# Mutating a nanobody against a bacterial ACT domain

The target, an ACT domain-containing protein from Gammaproteobacteria: MEQPIISGIAFNRDEAKLTIRGVPDTPGVAFKILGPISASNIEVDMIVQNVAHDNTTDFTFTVHRNEYEKAQSVLENTAREIGAREVMGDTKIAKVSIVGVG

The starting nanobody: QVQLQESGGGLVQAGGSLRLSCAASGNIGHDNDMGWYRQAPGKEREFVAGINRFHLTLYADSVKGRFTISRDNAKNTVYLQMNSLKPEDTAVYYCAVIFMNRVRPNPPHFYWGQGTQVTVSS

Here is the predicted structure of the unmutated complex.
Amino acid sequence: MEQPIISGIAFNRDEAKLTIRGVPDTPGVAFKILGPISASNIEVDMIVQNVAHDNTTDFTFTVHRNEYEKAQSVLENTAREIGAREVMGDTKIAKVSIVGVG
Amino acid sequence: QVQLQESGGGLVQAGGSLRLSCAASGNIGHDNDMGWYRQAPGKEREFVAGINRFHLTLYADSVKGRFTISRDNAKNTVYLQMNSLKPEDTAVYYCAVIFMNRVRPNPPHFYWGQGTQVTVSS
Repeated sequence: MEQPIISGIAFNRDEAKLTIRGVPDTPGVAFKILGPISASNIEVDMIVQNVAHDNTTDFTFTVHRNEYEKAQSVLENTAREIGAREVMGDTKIAKVSIVGVG
Repeated sequence: QVQLQESGGGLVQAGGSLRLSCAASGNIGHDNDMGWYRQAPGKEREFVAGINRFHLTLYADSVKGRFTISRDNAKNTVYLQMNSLKPEDTAVYYCAVIFMNRVRPNPPHFYWGQGTQVTVSS
């Protein structure tokens, strides 16, 4: 059962991970990917970009689990429009935040 | 807080031109993309054009060759020159800015303007 000592790790935020893979690596592509997500009022918590040597890049970000299916659908539409290779998701993650520790 | 103010919308005949402007107030960071989306009645909001702080641009295929995006970094203002307008360009045009402070795990900051109506009559 839930205990207080794990509340500081954000274990119960129930976030899910989404990755759009094989995005053409053009300037401003983050604007084009994240615009539709923002227009759907879906909050993005974390974003990581990994650039591949084939002139594509991958974007990974997290959303609240209860928004996962909506975010996945929006992202799949965007992937088709920009020619990205695929969208992948993982709903079994735990986020650890240590930002702001001086 | 970031606020975006669009201007320059209006009614124009097909084949005409309009120039949209959008000024951002507040802190949008040094590394940001600015640009435009549009939304026609009954449709989802769609990407039109984007520009980064180095003036590198990206356009939707439907507007390429007709629209030109530019920006003034000193004024935090983005512009959209729209030429050879078609009735299909009729929509509310939204300015937007995104900046990521490059520090993990920092969430992105994406802001929208209130929109400006562009109507192209045949």

The site comprised a target loop (Thr26 to Gly28), a helix (Val29 to Ala39), and Val44 with the following strand (Asp45 to Val48). The nanobody's framework residues Tyr37, Phe47 and Trp112 lay against the helix, while CDR3 spanned helix and strand. Numbering is sequential along each chain, not by an antibody scheme.

All structures and binding changes here were computational predictions, not observations. Each step mutated the incumbent, the best nanobody so far, and was compared with it.

## 1. Proline 107 to valine

In CDR3, Pro107 rested on target Asp45. The mutant scored above the starting design and became the incumbent. Valine only grazed target Val44 and Asp45, so contacts did not explain the gain; releasing proline's backbone constraint may have helped.

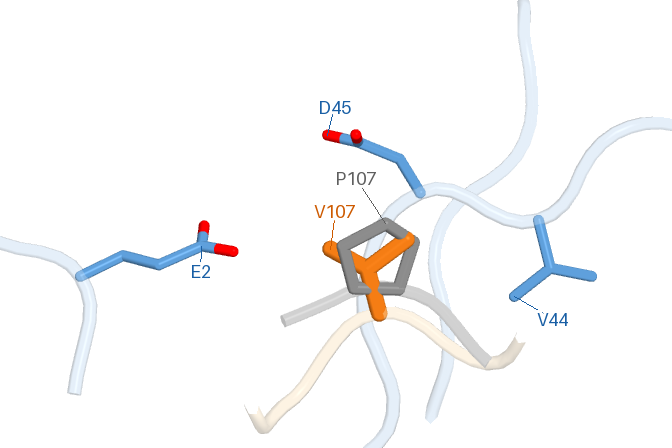
Proline 107 to valine near target Val44 and Asp45, with the old side chain gray, the new one orange and target residues blue. Only one of the repeated predictions is pictured each time, with dashes for its possible hydrogen bonds; the discussion ignores those that don't recur across predictions.

## 2. Arginine 104 to glutamine

Arg104, also in CDR3, brushed target Asp45. The mutation left the score about level and was not kept. Glutamine made no lasting target contact, suggesting that the arginine's charge had contributed little.

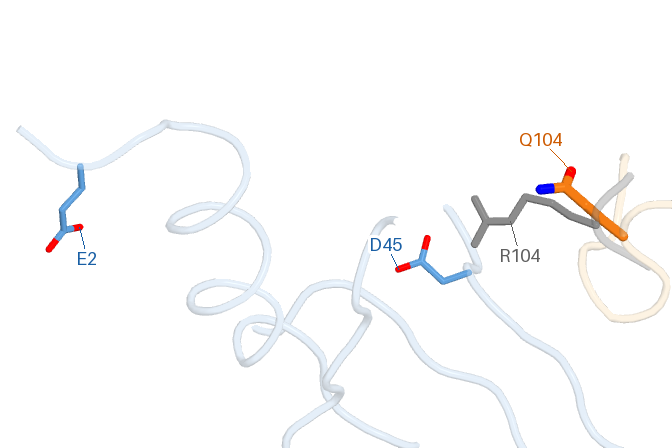
Arginine 104 to glutamine, with target Glu2 and Asp45.

## 3. Proline 108 to tyrosine

CDR3's Pro108 nestled against target Leu34, Val44 and Ile47. With tyrosine, the nanobody was less likely to bind, by the model. No reliable pose emerged; this hydrophobic patch between helix and strand probably suited the compact ring better.

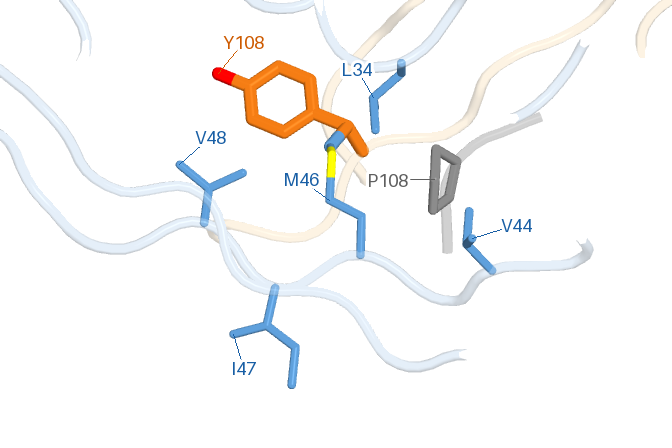
Proline 108 to tyrosine, with target Leu34, Val44, Met46 and Ile47.

## 4. Alanine 96 to tyrosine

At the base of CDR3, Ala96 touched target Phe31. Tyrosine scored far below the incumbent. The complex could not be placed confidently, perhaps because the large ring claimed space that Phe31 needed.

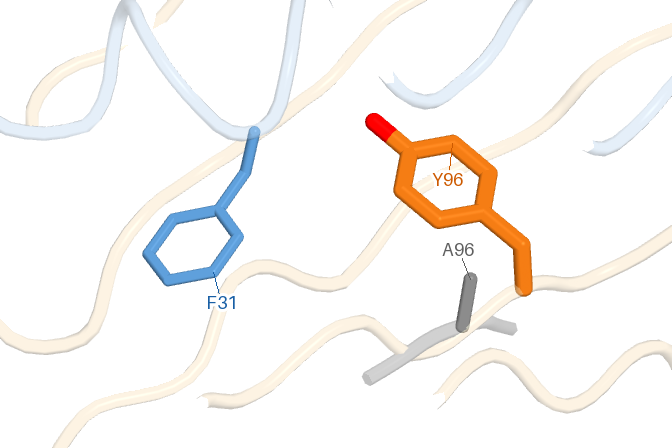
Alanine 96 to tyrosine, with target Phe31.

## 5. Leucine 56 to lysine

Leu56 in CDR2 lay against target Pro27. The two versions scored much alike, and leucine stayed. Lysine also reached Pro27, its hydrocarbon stem presumably standing in for leucine.

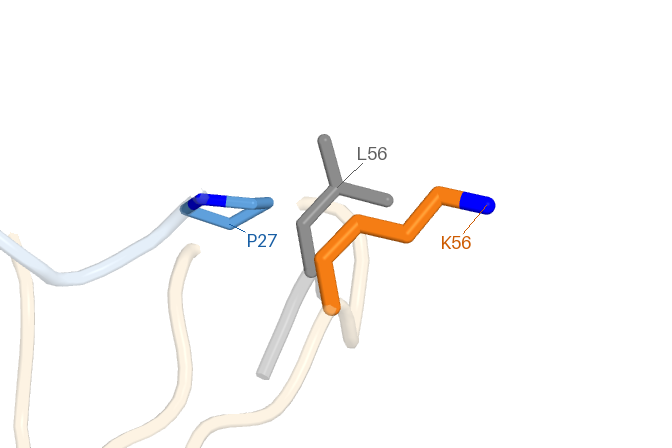
Leucine 56 to lysine, with target Pro27.

## 6. Glycine 35 to alanine

The nanobody's Gly35, in CDR1, made only glancing contact with target Phe31. Adding a methyl group made binding far less likely, by the model. The pose became uncertain, suggesting that glycine's value lay in leaving room for the target's ring.

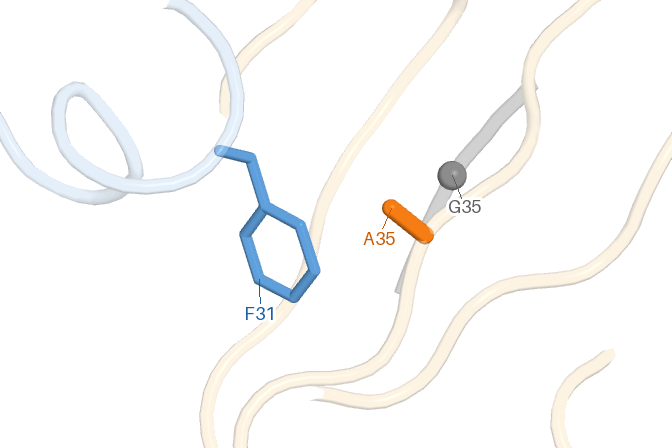
Glycine 35 to alanine, with target Phe31.

## 7. Aspartate 33 to glycine

Asp33 in CDR1 leaned on target Phe31. The glycine variant fell far below the incumbent and had no dependable pose. Lost packing or a floppier CDR1 could each have been responsible.

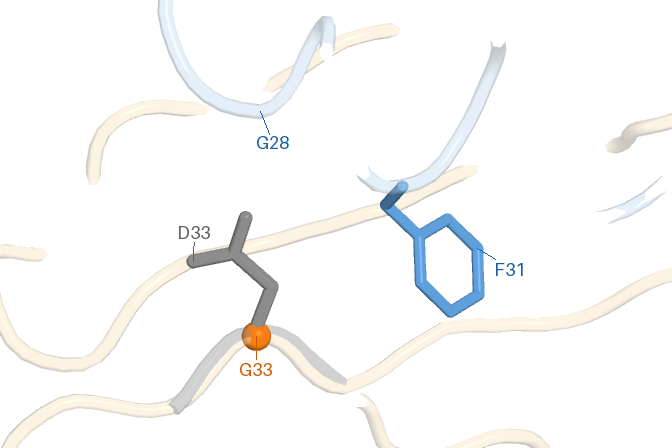
Aspartate 33 to glycine, laid onto the earlier design's pose, with target Gly28 and Phe31.

## 8. Phenylalanine 110 to leucine

CDR3's Phe110 covered Phe31, Leu34, Gly35 and Ser38 on the target helix. Leucine scored far below it. No convincing arrangement was found, so hydrophobicity alone apparently could not replace the broad, flat ring.

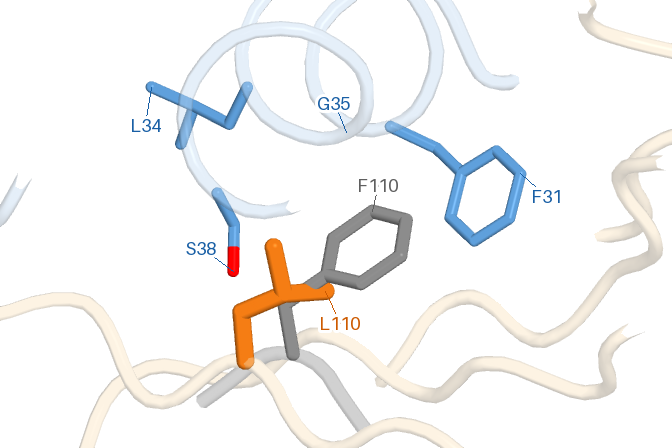
Phenylalanine 110 to leucine, with target Phe31, Leu34, Gly35 and Ser38.

## 9. Glycine 35 to serine

This step put a small polar side chain on the nanobody's Gly35, just beside target Phe31. By the model, the result was much less likely to bind. The pose was again unresolved, consistent with crowding regardless of polarity.

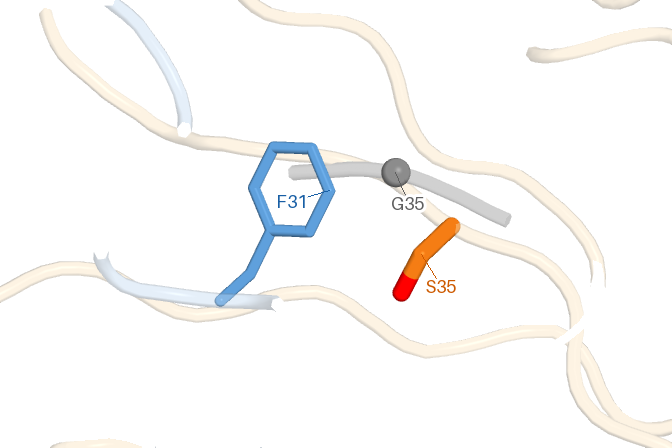
Glycine 35 to serine, with target Phe31.

## 10. Phenylalanine 110 to threonine

A short, branched residue replaced the ring that spanned target Phe31 to Ser38. The score dropped far below the incumbent's. Threonine gave no trustworthy pose and was probably too small to cover that helix face.

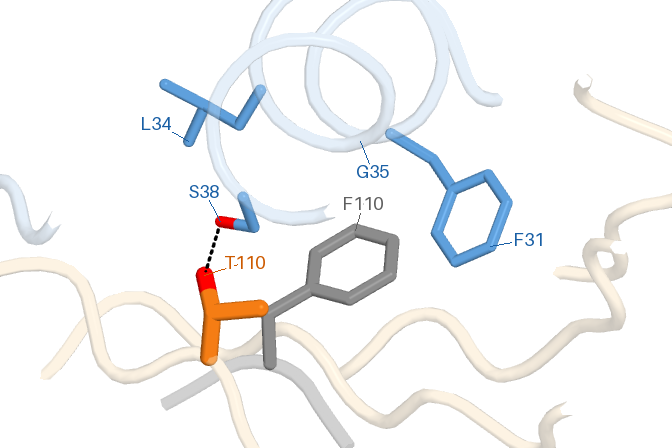
Phenylalanine 110 to threonine, with target Phe31, Leu34, Gly35 and Ser38.

## 11. Phenylalanine 110 to glutamate

Here an acidic side chain took over Phe110's place against the target helix. Binding became far less likely, by the model, and the pose doubtful. Beyond losing the ring, the mutation may have pressed a charge against a mostly nonpolar surface.

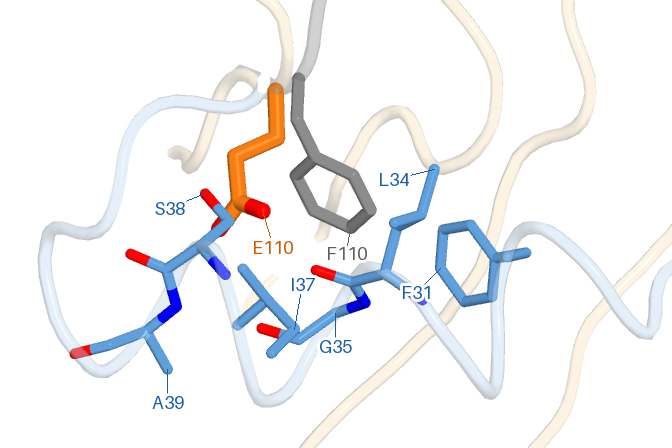
Phenylalanine 110 to glutamate, laid onto the earlier design's pose, with target Phe31, Leu34, Gly35 and Ser38.

## 12. Isoleucine 98 to leucine

Ile98 in CDR3 contacted target Phe31 and Leu34. Its isomer scored far above the incumbent and took over, with Val107 retained. Leu98 kept those contacts and added target Ala30. Branching one carbon farther from the backbone probably fitted the helix more closely.

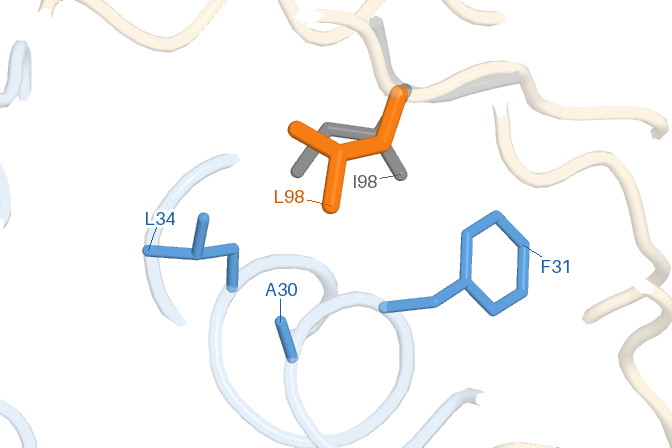
Isoleucine 98 to leucine, with target Ala30, Phe31 and Leu34.

## 13. Asparagine 106 to lysine

CDR3's Asn106 touched target Met46 and formed a backbone-to-backbone hydrogen bond with target Ile47. Lysine scored about the same and was not adopted. The Met46 contact went, while the nanobody's Val107 settled onto target Asp45. The hydrogen bond survived, presumably because it needed no particular side chain.

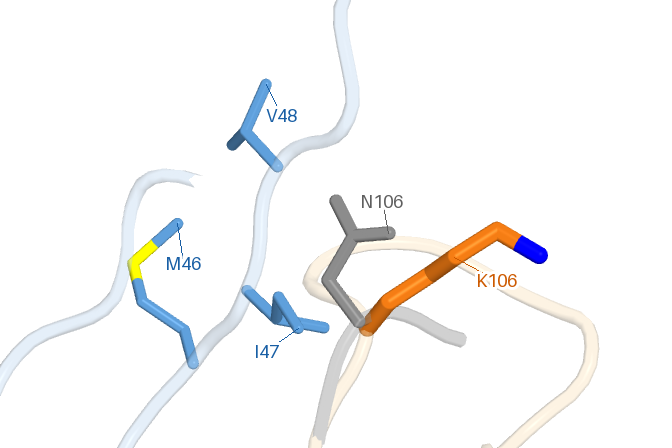
Asparagine 106 to lysine, with target Met46, Ile47 and Val48.

## 14. Phenylalanine 110 to leucine, alongside Leu98

This mutation was repeated on the new incumbent, where Phe110 still covered target Phe31, Leu34, Gly35 and Ser38. The variant scored far below that incumbent. This time a pose was available: leucine held target Leu34 and Ser38 but lost Phe31 and Gly35, supporting the idea that the ring's breadth mattered.

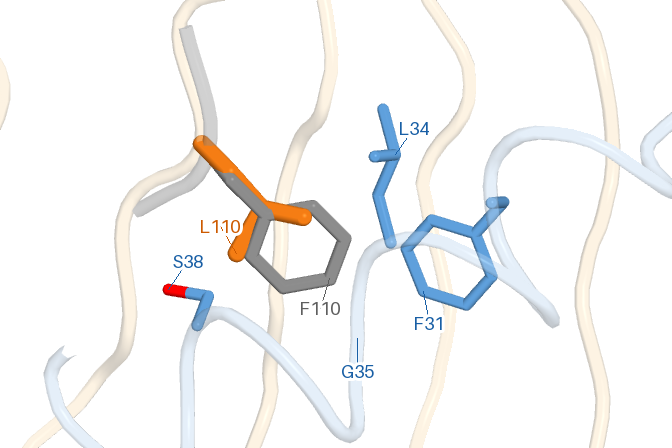
Phenylalanine 110 to leucine, with target Phe31, Leu34, Gly35 and Ser38.

## 15. Phenylalanine 110 to serine

Serine offered a small hydroxyl side chain where the ring had met the target helix. The model judged this nanobody far less likely to bind. It found no firm pose, plausibly because serine left the helix face bare.

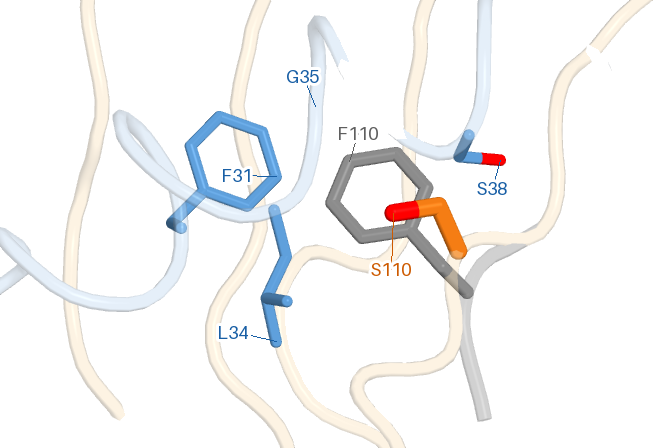
Phenylalanine 110 to serine, laid onto the earlier design's pose, with target Phe31, Leu34, Gly35 and Ser38.

## 16. Glycine 35 to isoleucine

A bulky hydrophobic residue replaced the nanobody's Gly35, which had skimmed target Phe31. It scored far below glycine, without a credible pose. As with alanine and serine, lack of room was the likely cause.

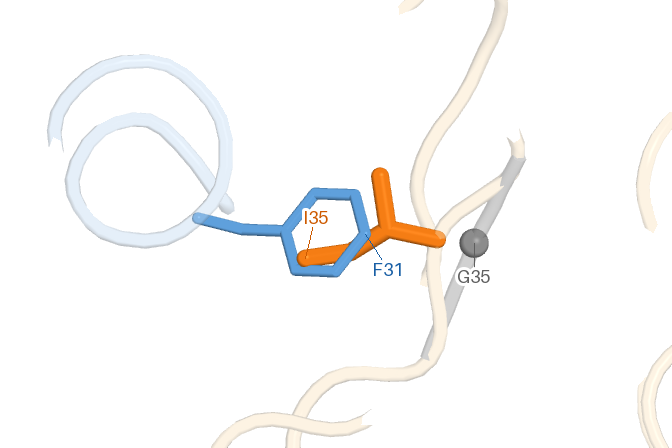
Glycine 35 to isoleucine, laid onto the earlier design's pose, with target Phe31.

## 17. Phenylalanine 110 to alanine

This step trimmed Phe110 to a methyl group, removing the ring from target Phe31 and its helix neighbors. Alanine landed far below the incumbent, with no settled pose. Every replacement tried here lacked the aromatic surface, the simplest explanation for their shared outcome.

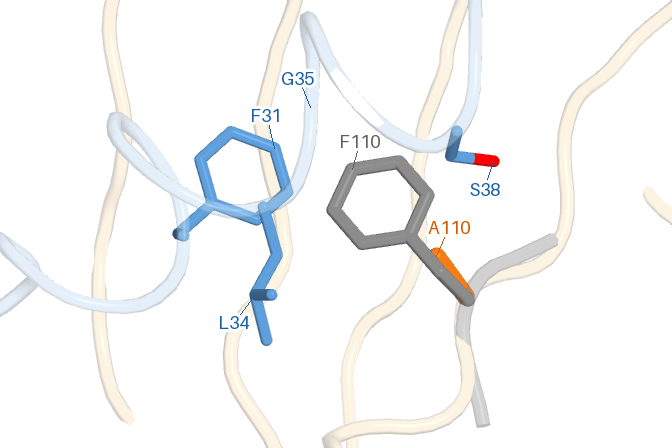
Phenylalanine 110 to alanine, laid onto the earlier design's pose, with target Phe31, Leu34, Gly35 and Ser38.

## 18. Glycine 50 to proline

Gly50 in CDR2 was only just in reach of target Phe31. With proline, the nanobody was more likely to bind, by the model, and became the incumbent. Pro50 packed against target Gly28 and Phe31, while the nanobody's Leu58 shifted from target Lys32 to Gly28. Proline probably filled spare space and may have stiffened the backbone.

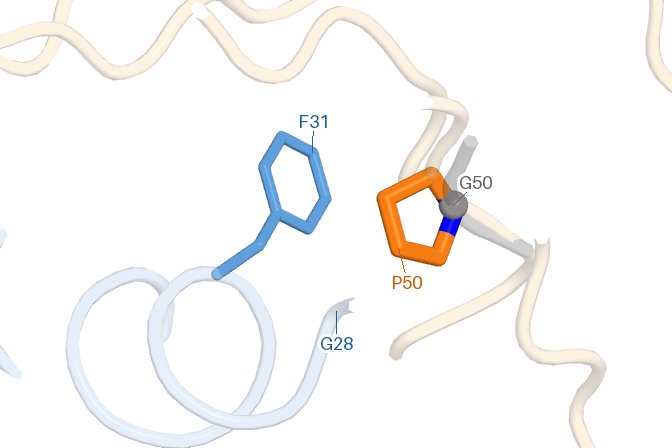
Glycine 50 to proline, with target Gly28 and Phe31.

## 19. Asparagine 52 to leucine

Asn52 in CDR2 lightly touched target Pro27. Leucine scored below the incumbent and was set aside. It packed against Pro27, but the nanobody's Leu58 lost target Gly28 and its Pro108 lost target Met46. The local gain seemed to disturb the wider fit.

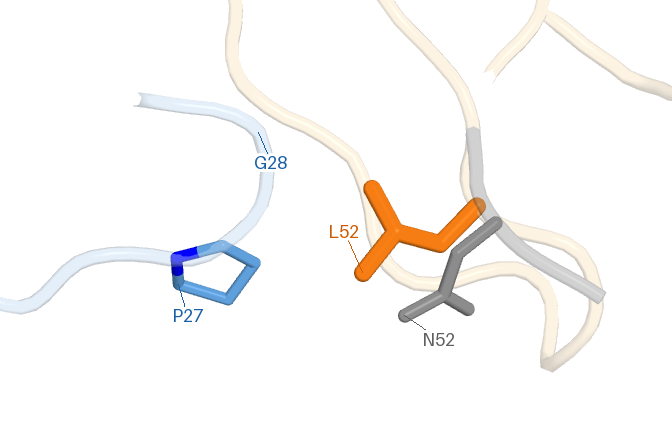
Asparagine 52 to leucine, with target Pro27 and Gly28.

## The final design

The best design combined proline 107 to valine, isoleucine 98 to leucine and glycine 50 to proline. It scored far above the start, with a confidently predicted interface.

Its sequence: QVQLQESGGGLVQAGGSLRLSCAASGNIGHDNDMGWYRQAPGKEREFVAPINRFHLTLYADSVKGRFTISRDNAKNTVYLQMNSLKPEDTAVYYCAVLFMNRVRPNVPHFYWGQGTQVTVSS

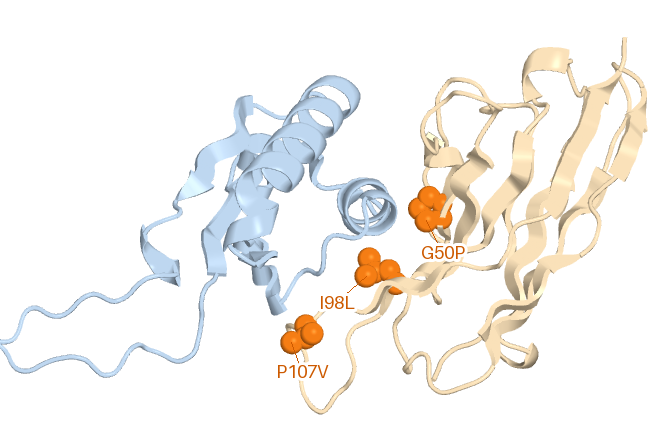
The whole final complex, with the target pale blue, the nanobody pale orange and side chains differing from the start as orange spheres.

## What this target wants

The predictions favored a close fit around target Phe31 and along its helix. On the nanobody, that meant an aromatic ring at 110, leucine at 98, proline at 50, aspartate rather than glycine at 33, and room left by Gly35 and Ala96. Framework residues Tyr37, Phe47 and Trp112 also packed on the helix, with Tyr37 hydrogen-bonding to the backbone of target Phe31 and Lys32, and Trp112 to target Ser38, though none was varied.

Toward the target strand, the model preferred compact Pro108, valine over proline at 107, and retained the backbone hydrogen bond from 106 to target Ile47. Nanobody positions 56, 104 and 106 each tolerated the substitution tried.

The predictions argued against any side chain at nanobody position 35, tyrosine's bulk at 96 or 108, removing the ring at 110, and leucine at 52, where a new contact came at the expense of existing ones.